The target is a MIP18 family-like domain-containing protein from Actinomycetes, possibly a single domain of the full protein.

Target sequence: MNRGWSLPVDLAPDVERHLDQIVDPCSTASVLSMSILAMGLIRDVTSSDDGVLTVHLRLTSPSCMMVGYIAREATQRLRTLPGVTDVVVAPDEGLDWDPSMMDAAVAEERNKRLRLLDLSNVIA

The starting design is a 66-residue minibinder: SDLPYFMEVLFHGFPTPEIAELLMDMADGFSLDDIRMVVSFMDENEEYMSDNQRRIYDYLKAKLAQ

The two are predicted to dock like this:
Amino acid sequence: MNRGWSLPVDLAPDVERHLDQIVDPCSTASVLSMSILAMGLIRDVTSSDDGVLTVHLRLTSPSCMMVGYIAREATQRLRTLPGVTDVVVAPDEGLDWDPSMMDAAVAEERNKRLRLLDLSNVIA
Amino acid sequence: SDLPYFMEVLFHGFPTPEIAELLMDMADGFSLDDIRMVVSFMDENEEYMSDNQRRIYDYLKAKLAQ
């Protein structure tokens, strides 16, 4: 599906497919696999005339510890695409992300887990 | 297991000092394989850590060194 990214129409599906293969590390303890795309972490992908892709991240918080991981995975995968000369990952300030930006099925499972453990945190 | 909550708060959150203490207490119950996996992801994000995330990172590495 076209995510409204600022990319040539012939490149956008391949970029989306590759980014959707990058799994959020937090899903390693879950039966429900969560890609960085399903988590809503990709705000936009843009390309320059020179073939440089910029992956614009929407971080979940100001201290989101996903940037280095995403940069490595995205660069390795997207550099294989025709016409792509380099890949740059550009994080935001971590102030825009909201759970409604997640895939609904992923959001439901994540909320169940966080609600269960939030009660235990009140004691501390 | 508390591992899914631990990872969510650690990687996606902004832990306060109180939450960092709770996460370190939770980690006392994790297997060394799970701790190794968490540290391997944290290694890639070292330059993005807050002070509290750094405290947790150092704590986990100390457990692996024992």

The binder docks mainly through its first and third helices. Helix 1 lies against target P25, C26 and A29 and reaches the target helix bearing R110 to L117. Binder F11, H12, G13 and F14 follow the target loop from T60 to M66, while helix 3 and Q53 meet the stretch from target S63 to R72. All structures and binding outcomes here are computer predictions, not measurements. Each candidate is built from the best design so far and compared with it.

What does F11L do? Binder F11, in helix 1, rests against target C26 and M65 and shares a backbone hydrogen bond with M65.

Result: Predicted affinity decreases. Leucine keeps these contacts and adds target P25, while binder E8 loses target L114. The smaller, branched side chain probably fills this nonpolar site less well than a flat ring.

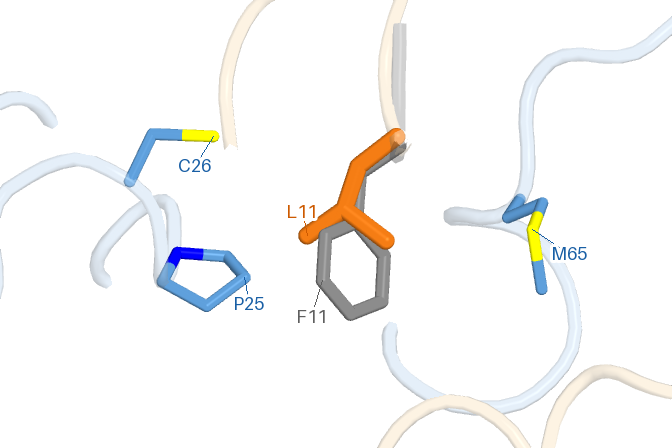
F11L beside target P25, C26 and M65, with the old side chain in gray, the new one in orange and target residues in blue. Each close-up shows one of several predicted models, with close polar atoms joined by dashes; the discussion ignores those that don't recur across predictions.

How does F14Y fare? Binder F14 sits in the loop after helix 1 and touches target S63.

Result: The modelled interaction is essentially unchanged, and F14 stays. Tyrosine touches the same serine, and binder E8 loses target L114. The added hydroxyl appears to find no steady partner.

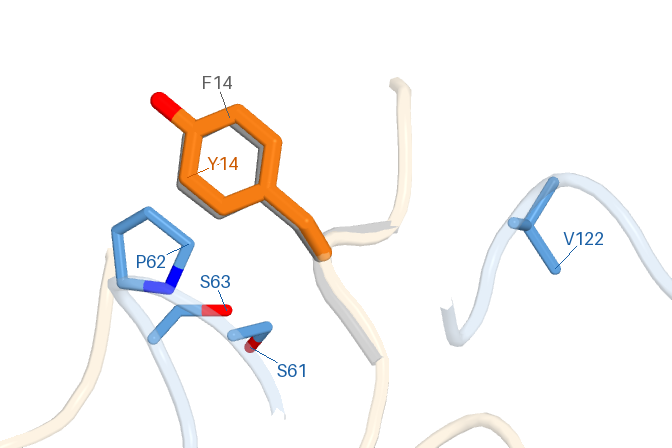
F14Y with target S61, P62, S63 and V122.

What about D2A, at the start of helix 1? Binder D2 has no lasting contact with the target.

Result: Predicted affinity stays about level, so D2 is retained. Alanine makes no lasting contact either, though binder F11 loses target C26. This charge seems to lie outside the working interface.

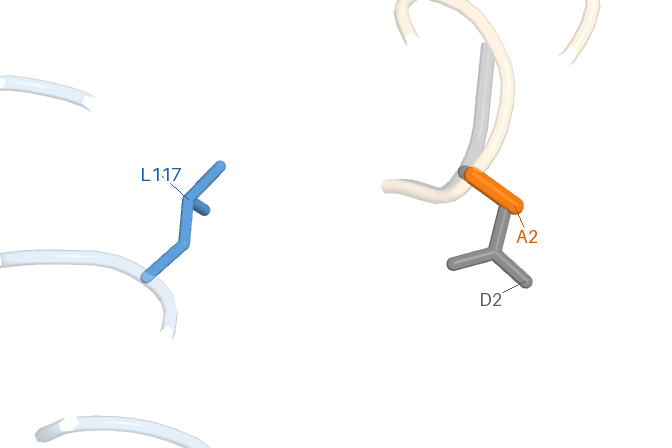
D2A shown with target L117.

What happens with F11W? This puts a larger ring system in place of the binder phenylalanine that lies on target C26 and M65.

Result: The modelled interaction gets weaker, and the binder has no reliable placement. Since leucine also falls short, the site may be closely fitted to the size and shape of phenylalanine.

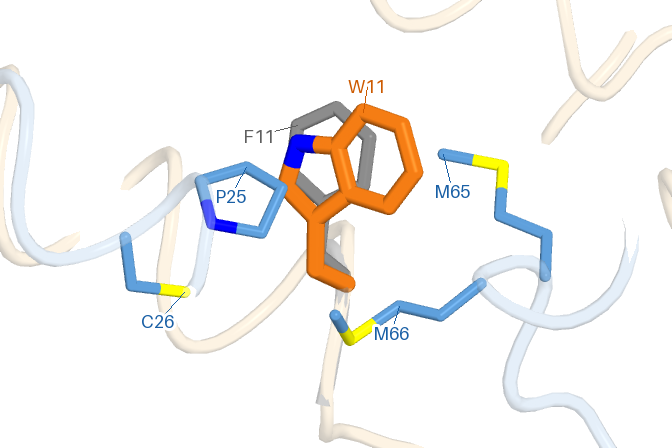
F11W among target P25, C26, M65 and M66.

How do the two replacements F41M/Q53H fare together? Binder F41, in helix 3, leans on target P25 and Y69. Binder Q53, in helix 4, hydrogen-bonds to the side chain and backbone of target S63 and touches M65.

Result: Predicted affinity decreases sharply, leaving the docking uncertain. Methionine lacks the aromatic face, and histidine may not reproduce the reach and hydrogen bonding of glutamine, but the two effects cannot be separated.

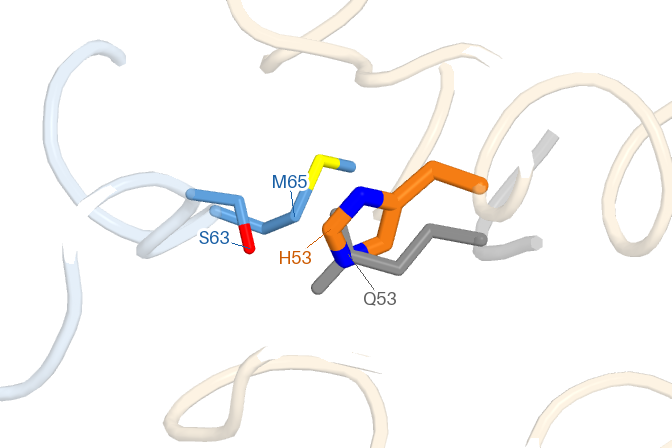
Q53H, one of the two replacements, with target S63 and M65.

What comes of Y5E? Binder Y5, in helix 1, lies against target L114 and L117.

Result: There is no appreciable change in predicted affinity, and Y5 stays. Glutamate touches target R113 and L117, without a salt bridge. This edge of the interface apparently does not depend on an aromatic ring.

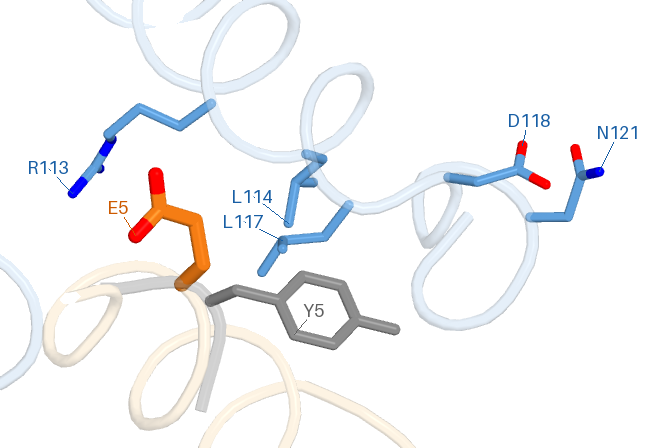
Y5E with target R113, L114, L117, D118 and N121.

What does L10Q do? Binder L10, in helix 1, only grazes target M65.

Result: The replacement is predicted to impair binding, and no dependable arrangement of the complex emerges. So light a contact hardly explains this. Leucine may support the binder's own packing or help keep the surroundings of M65 nonpolar.

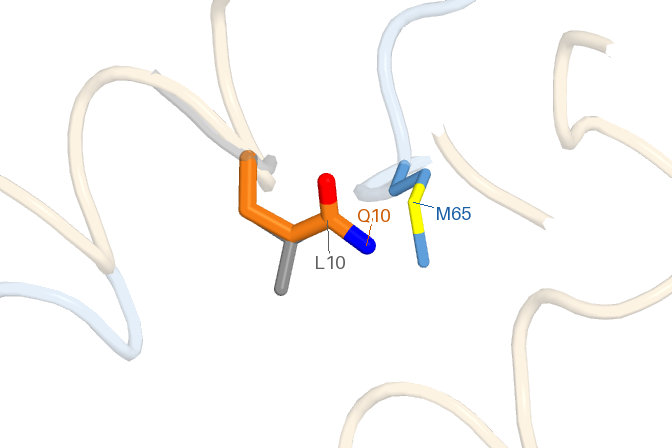
L10Q next to target M65.

What is the effect of E44P? Binder E44, in helix 3, forms a salt bridge with target R72.

Result: The modelled interaction gets stronger, and this candidate becomes the best design so far. Proline gives up the salt bridge and nestles against target G68, Y69 and R72. Binder M37 and F41 gain target T28, and F11 shifts from target C26 to P25. Binder H12 loses target M39, and Q53 loses its hydrogen bond to the target S63 side chain. The compact, rigid ring may let helix 3 settle more snugly.

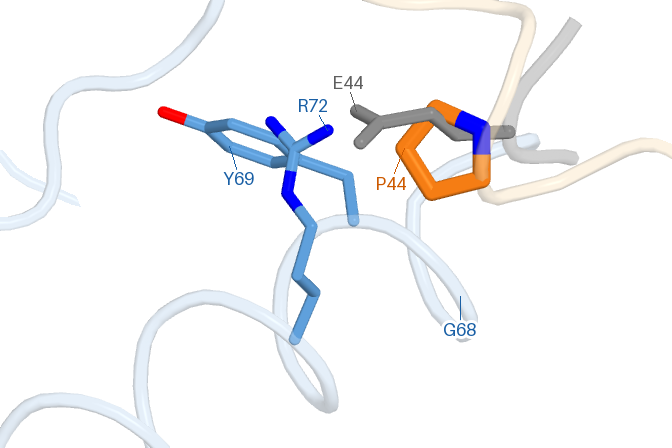
E44P with target G68, Y69 and R72.

With P44 carried forward, how does H12E fare? Binder H12 hydrogen-bonds to and lies against target D24 and T60, with further hydrogen bonds involving the backbone at target T60 and S61.

Result: Predicted affinity decreases steeply, and the binder's position becomes uncertain. Glutamate probably disrupts this polar network, since it cannot normally donate a side-chain hydrogen bond and brings a negative charge next to target D24.

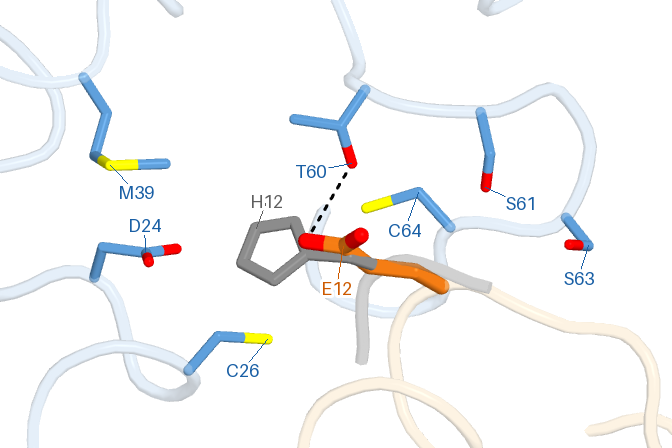
H12E among target D24, C26, M39, T60, S61, S63 and C64.

What happens with N45A? Binder N45, in helix 3, hydrogen-bonds to the backbone of target M65, V67, G68 and Y69 and fits against M65, M66 and G68.

Result: The modelled interaction gets much weaker, with no trustworthy docking. A methyl group cannot make the amide's hydrogen bonds, so the replacement likely removes an anchor that fastens helix 3 to the target's main chain.

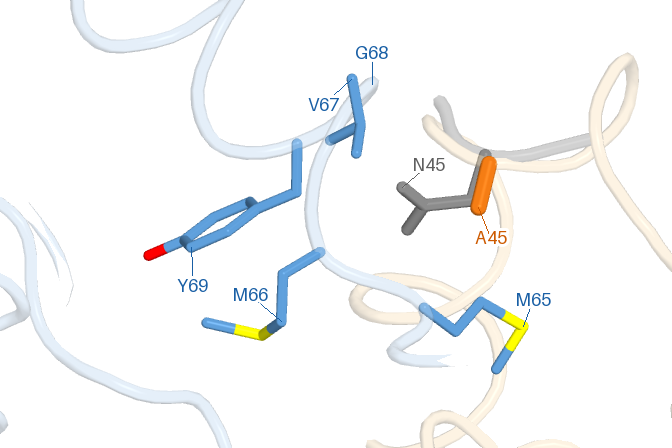
N45A, laid onto the earlier design's pose, with target M65, M66, V67, G68 and Y69.

What about P44F? The binder's proline sits against target G68, Y69 and R72.

Result: Phenylalanine is predicted to impair binding. It touches target Y69 and R72 but not G68. Binder L10 also loses target M65, and H12 loses its backbone hydrogen bond with target S61. The bulky ring may hold the helix away and disturb contacts farther off.

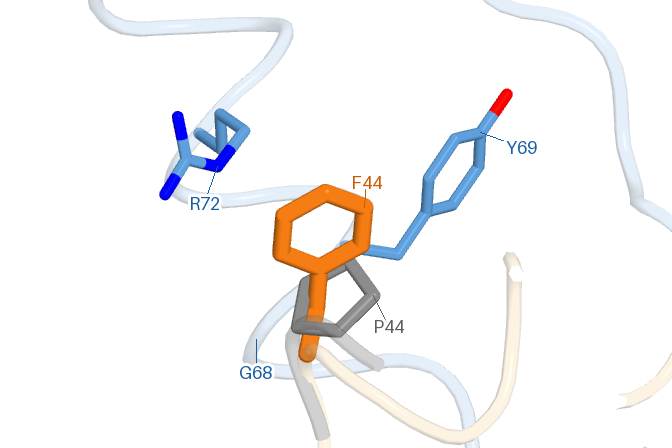
P44F with target G68, Y69 and R72.

What does F11N do? Binder F11 now lies on target P25, M65 and M66 and retains its backbone hydrogen bond with M65.

Result: A large decrease in predicted affinity follows, and the complex has no clear geometry. A small polar amide is presumably a poor match for proline and methionine side chains, which fits a site that prefers both the nonpolar character and the shape of phenylalanine.

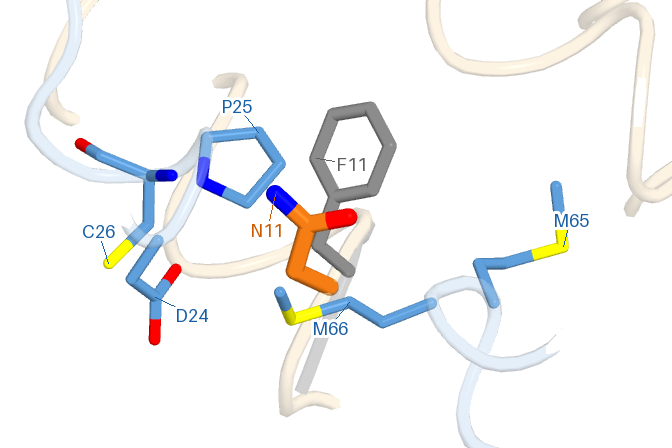
F11N among target D24, P25, C26, M65 and M66.

How does P44N fare? A small polar residue takes the place of the binder proline that contacts target G68, Y69 and R72.

Result: The modelled interaction gets weaker. Asparagine only brushes target G68 and R72. Binder P4, V9 and S40 pick up target L117, L119 and R72, respectively, but binder Y5 loses target L117, and both L10's contact and F11's backbone hydrogen bond with target M65 disappear. Without the proline ring, the binder seems to shift away from M65.

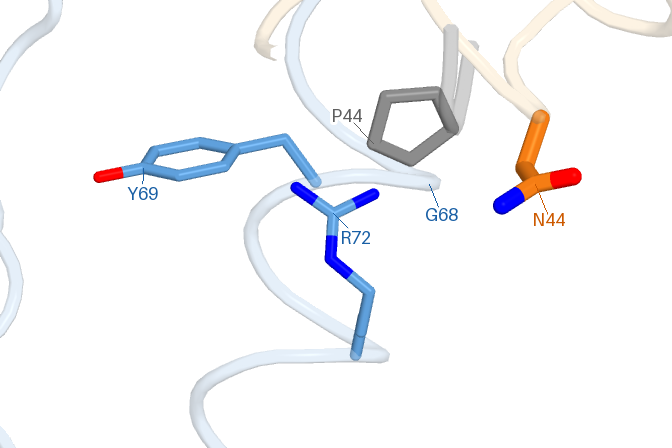
P44N with target G68, Y69 and R72.

What comes of F41Y/S50N? Binder F41 rests on target P25, T28 and Y69, while binder S50, in the loop after helix 3, has no steady partner on the target.

Result: The pair is predicted to improve binding, and both replacements join P44 in the best design so far. Y41 keeps target P25 and Y69 but loses T28, and N50 lightly touches target S63. These modest differences do not explain the gain or show which replacement is responsible.

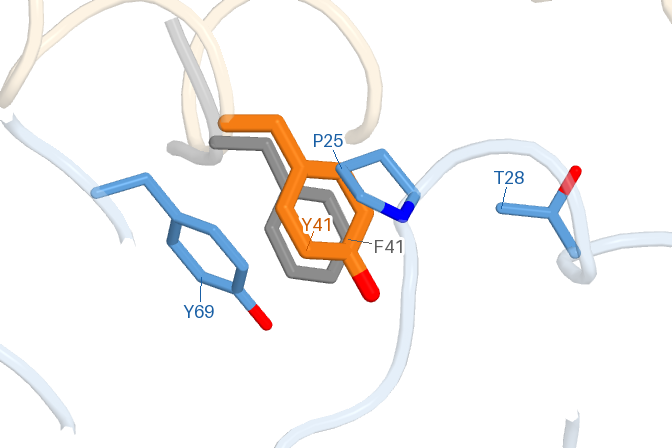
F41Y, one of the two replacements, with target P25, T28 and Y69.

What is the effect of H12S? In the best design so far, binder H12 hydrogen-bonds to target D24, touches C26 and T60, and has backbone hydrogen bonds with T60 and S61.

Result: Predicted affinity decreases markedly, and the binder cannot be placed with confidence. Serine can donate a hydrogen bond but is probably too short to span the site. Together with glutamate, it suggests a need for histidine's combination of reach, ring shape and hydrogen bonding.

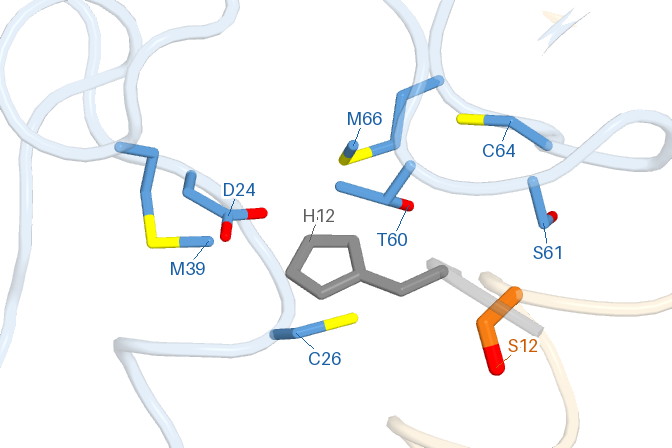
H12S among target D24, C26, M39, T60, S61, C64 and M66.

What happens with F14M? Binder F14 now lies against target P62 and S63.

Result: Predicted affinity increases, so M14 is carried forward with Y41, P44 and N50. Methionine touches the same residues, while binder G13 loses its backbone hydrogen bond with target S63. The contacts do not account for the gain, though a flexible chain may follow this loop better than the ring of phenylalanine or tyrosine.

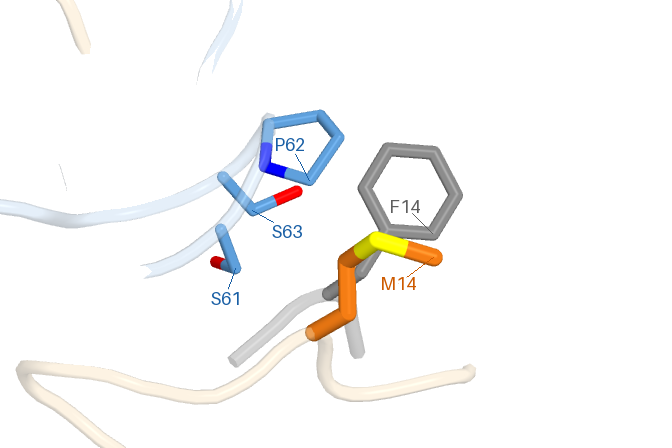
F14M with target S61, P62 and S63.

What about P44I? This puts a branched nonpolar side chain where the binder's proline meets target G68, Y69 and R72.

Result: The replacement is predicted to impair binding, although isoleucine touches the same residues. Binder L3 gains target A29 and G13 regains its hydrogen bond with target S63, but binder F11 loses target P25 and M37 loses target T28. Given the other variants here, proline's advantage probably comes from its compact ring or its effect on the backbone, beyond simply being nonpolar.

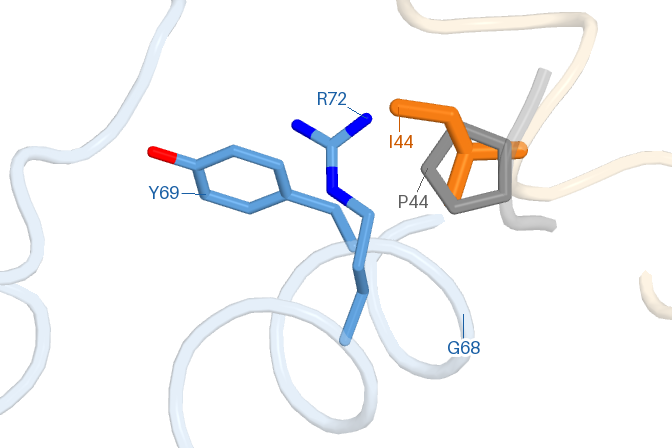
P44I with target G68, Y69 and R72.

What does the charge reversal E8K do? Binder E8, in helix 1, forms salt bridges with target R110 and R113 and touches C26 and L114.

Result: The modelled interaction gets weaker. Lysine loses the salt bridges and only skims target C26. Binder L3, H12 and G13 gain contacts with target A29, C26 and S63, respectively, while binder M14 loses target S63 and M37 loses target T28. A positive charge facing the arginines likely turns attraction into repulsion.

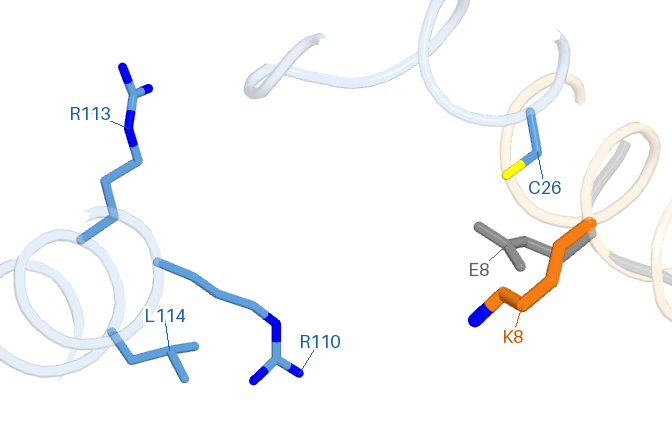
E8K with target C26, R110, R113 and L114.

How does M42W fare? Binder M42, in helix 3, rests against target M65.

Result: Predicted affinity decreases substantially. Tryptophan still touches target M65, but binder F11 loses its backbone hydrogen bond to that residue, and H12 loses both its packing against target T60 and its backbone hydrogen bond with S61. The large ring probably crowds M65 and pushes the target loop away from helix 1.

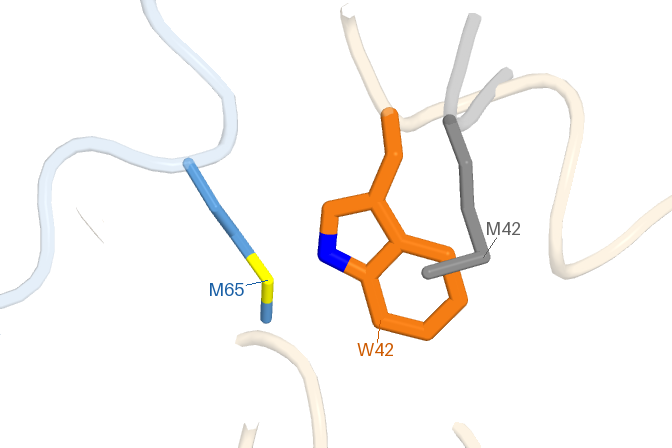
M42W next to target M65.

The best design overall carries F14M/F41Y/E44P/S50N. Its modelled interaction is much stronger than that of the starting design, and its interface is predicted with confidence.

Final sequence: SDLPYFMEVLFHGMPTPEIAELLMDMADGFSLDDIRMVVSYMDPNEEYMNDNQRRIYDYLKAKLAQ

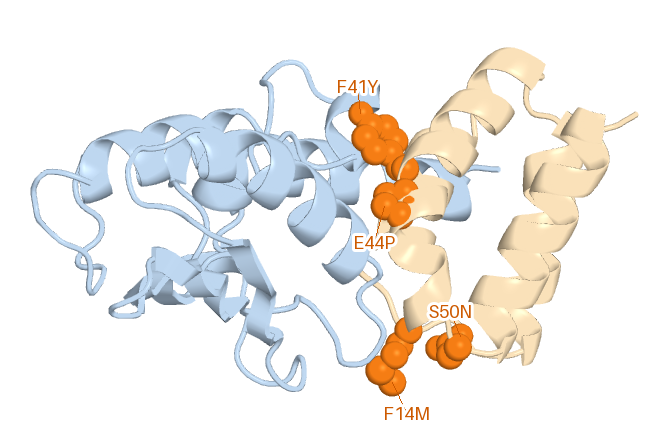
The whole final complex, with the target in pale blue, the binder in pale orange and the side chains that differ from the start as orange spheres.

What does this target want from a binder? The predictions favor a close fit along target T60 to Y69, with polar anchors on either side of a nonpolar cluster. The anchors are binder H12, which engages target D24, T60 and S61, and binder N45, whose amide grips the target backbone between M65 and Y69. The cluster surrounds target M65 and favors phenylalanine at binder position 11, leucine at 10 and methionine at 42.

Around this core, the predictions favor an acidic residue at binder position 8 facing target R110 and R113, flexible methionine at 14 against target P62 and S63, and proline at 44 against target G68, Y69 and R72. Y41 and N50 are supported only as a pair. Keeping an aromatic residue at 41 and glutamine at 53 is prudent, though their separate contributions are unresolved. Binder positions 2 and 5 tolerate the replacements tried.

The predictions argue against shortening either anchor, placing an acid at binder position 12 or a positive charge at 8, making 10 or 11 polar, crowding target M65 with tryptophan, and giving up the proline at 44.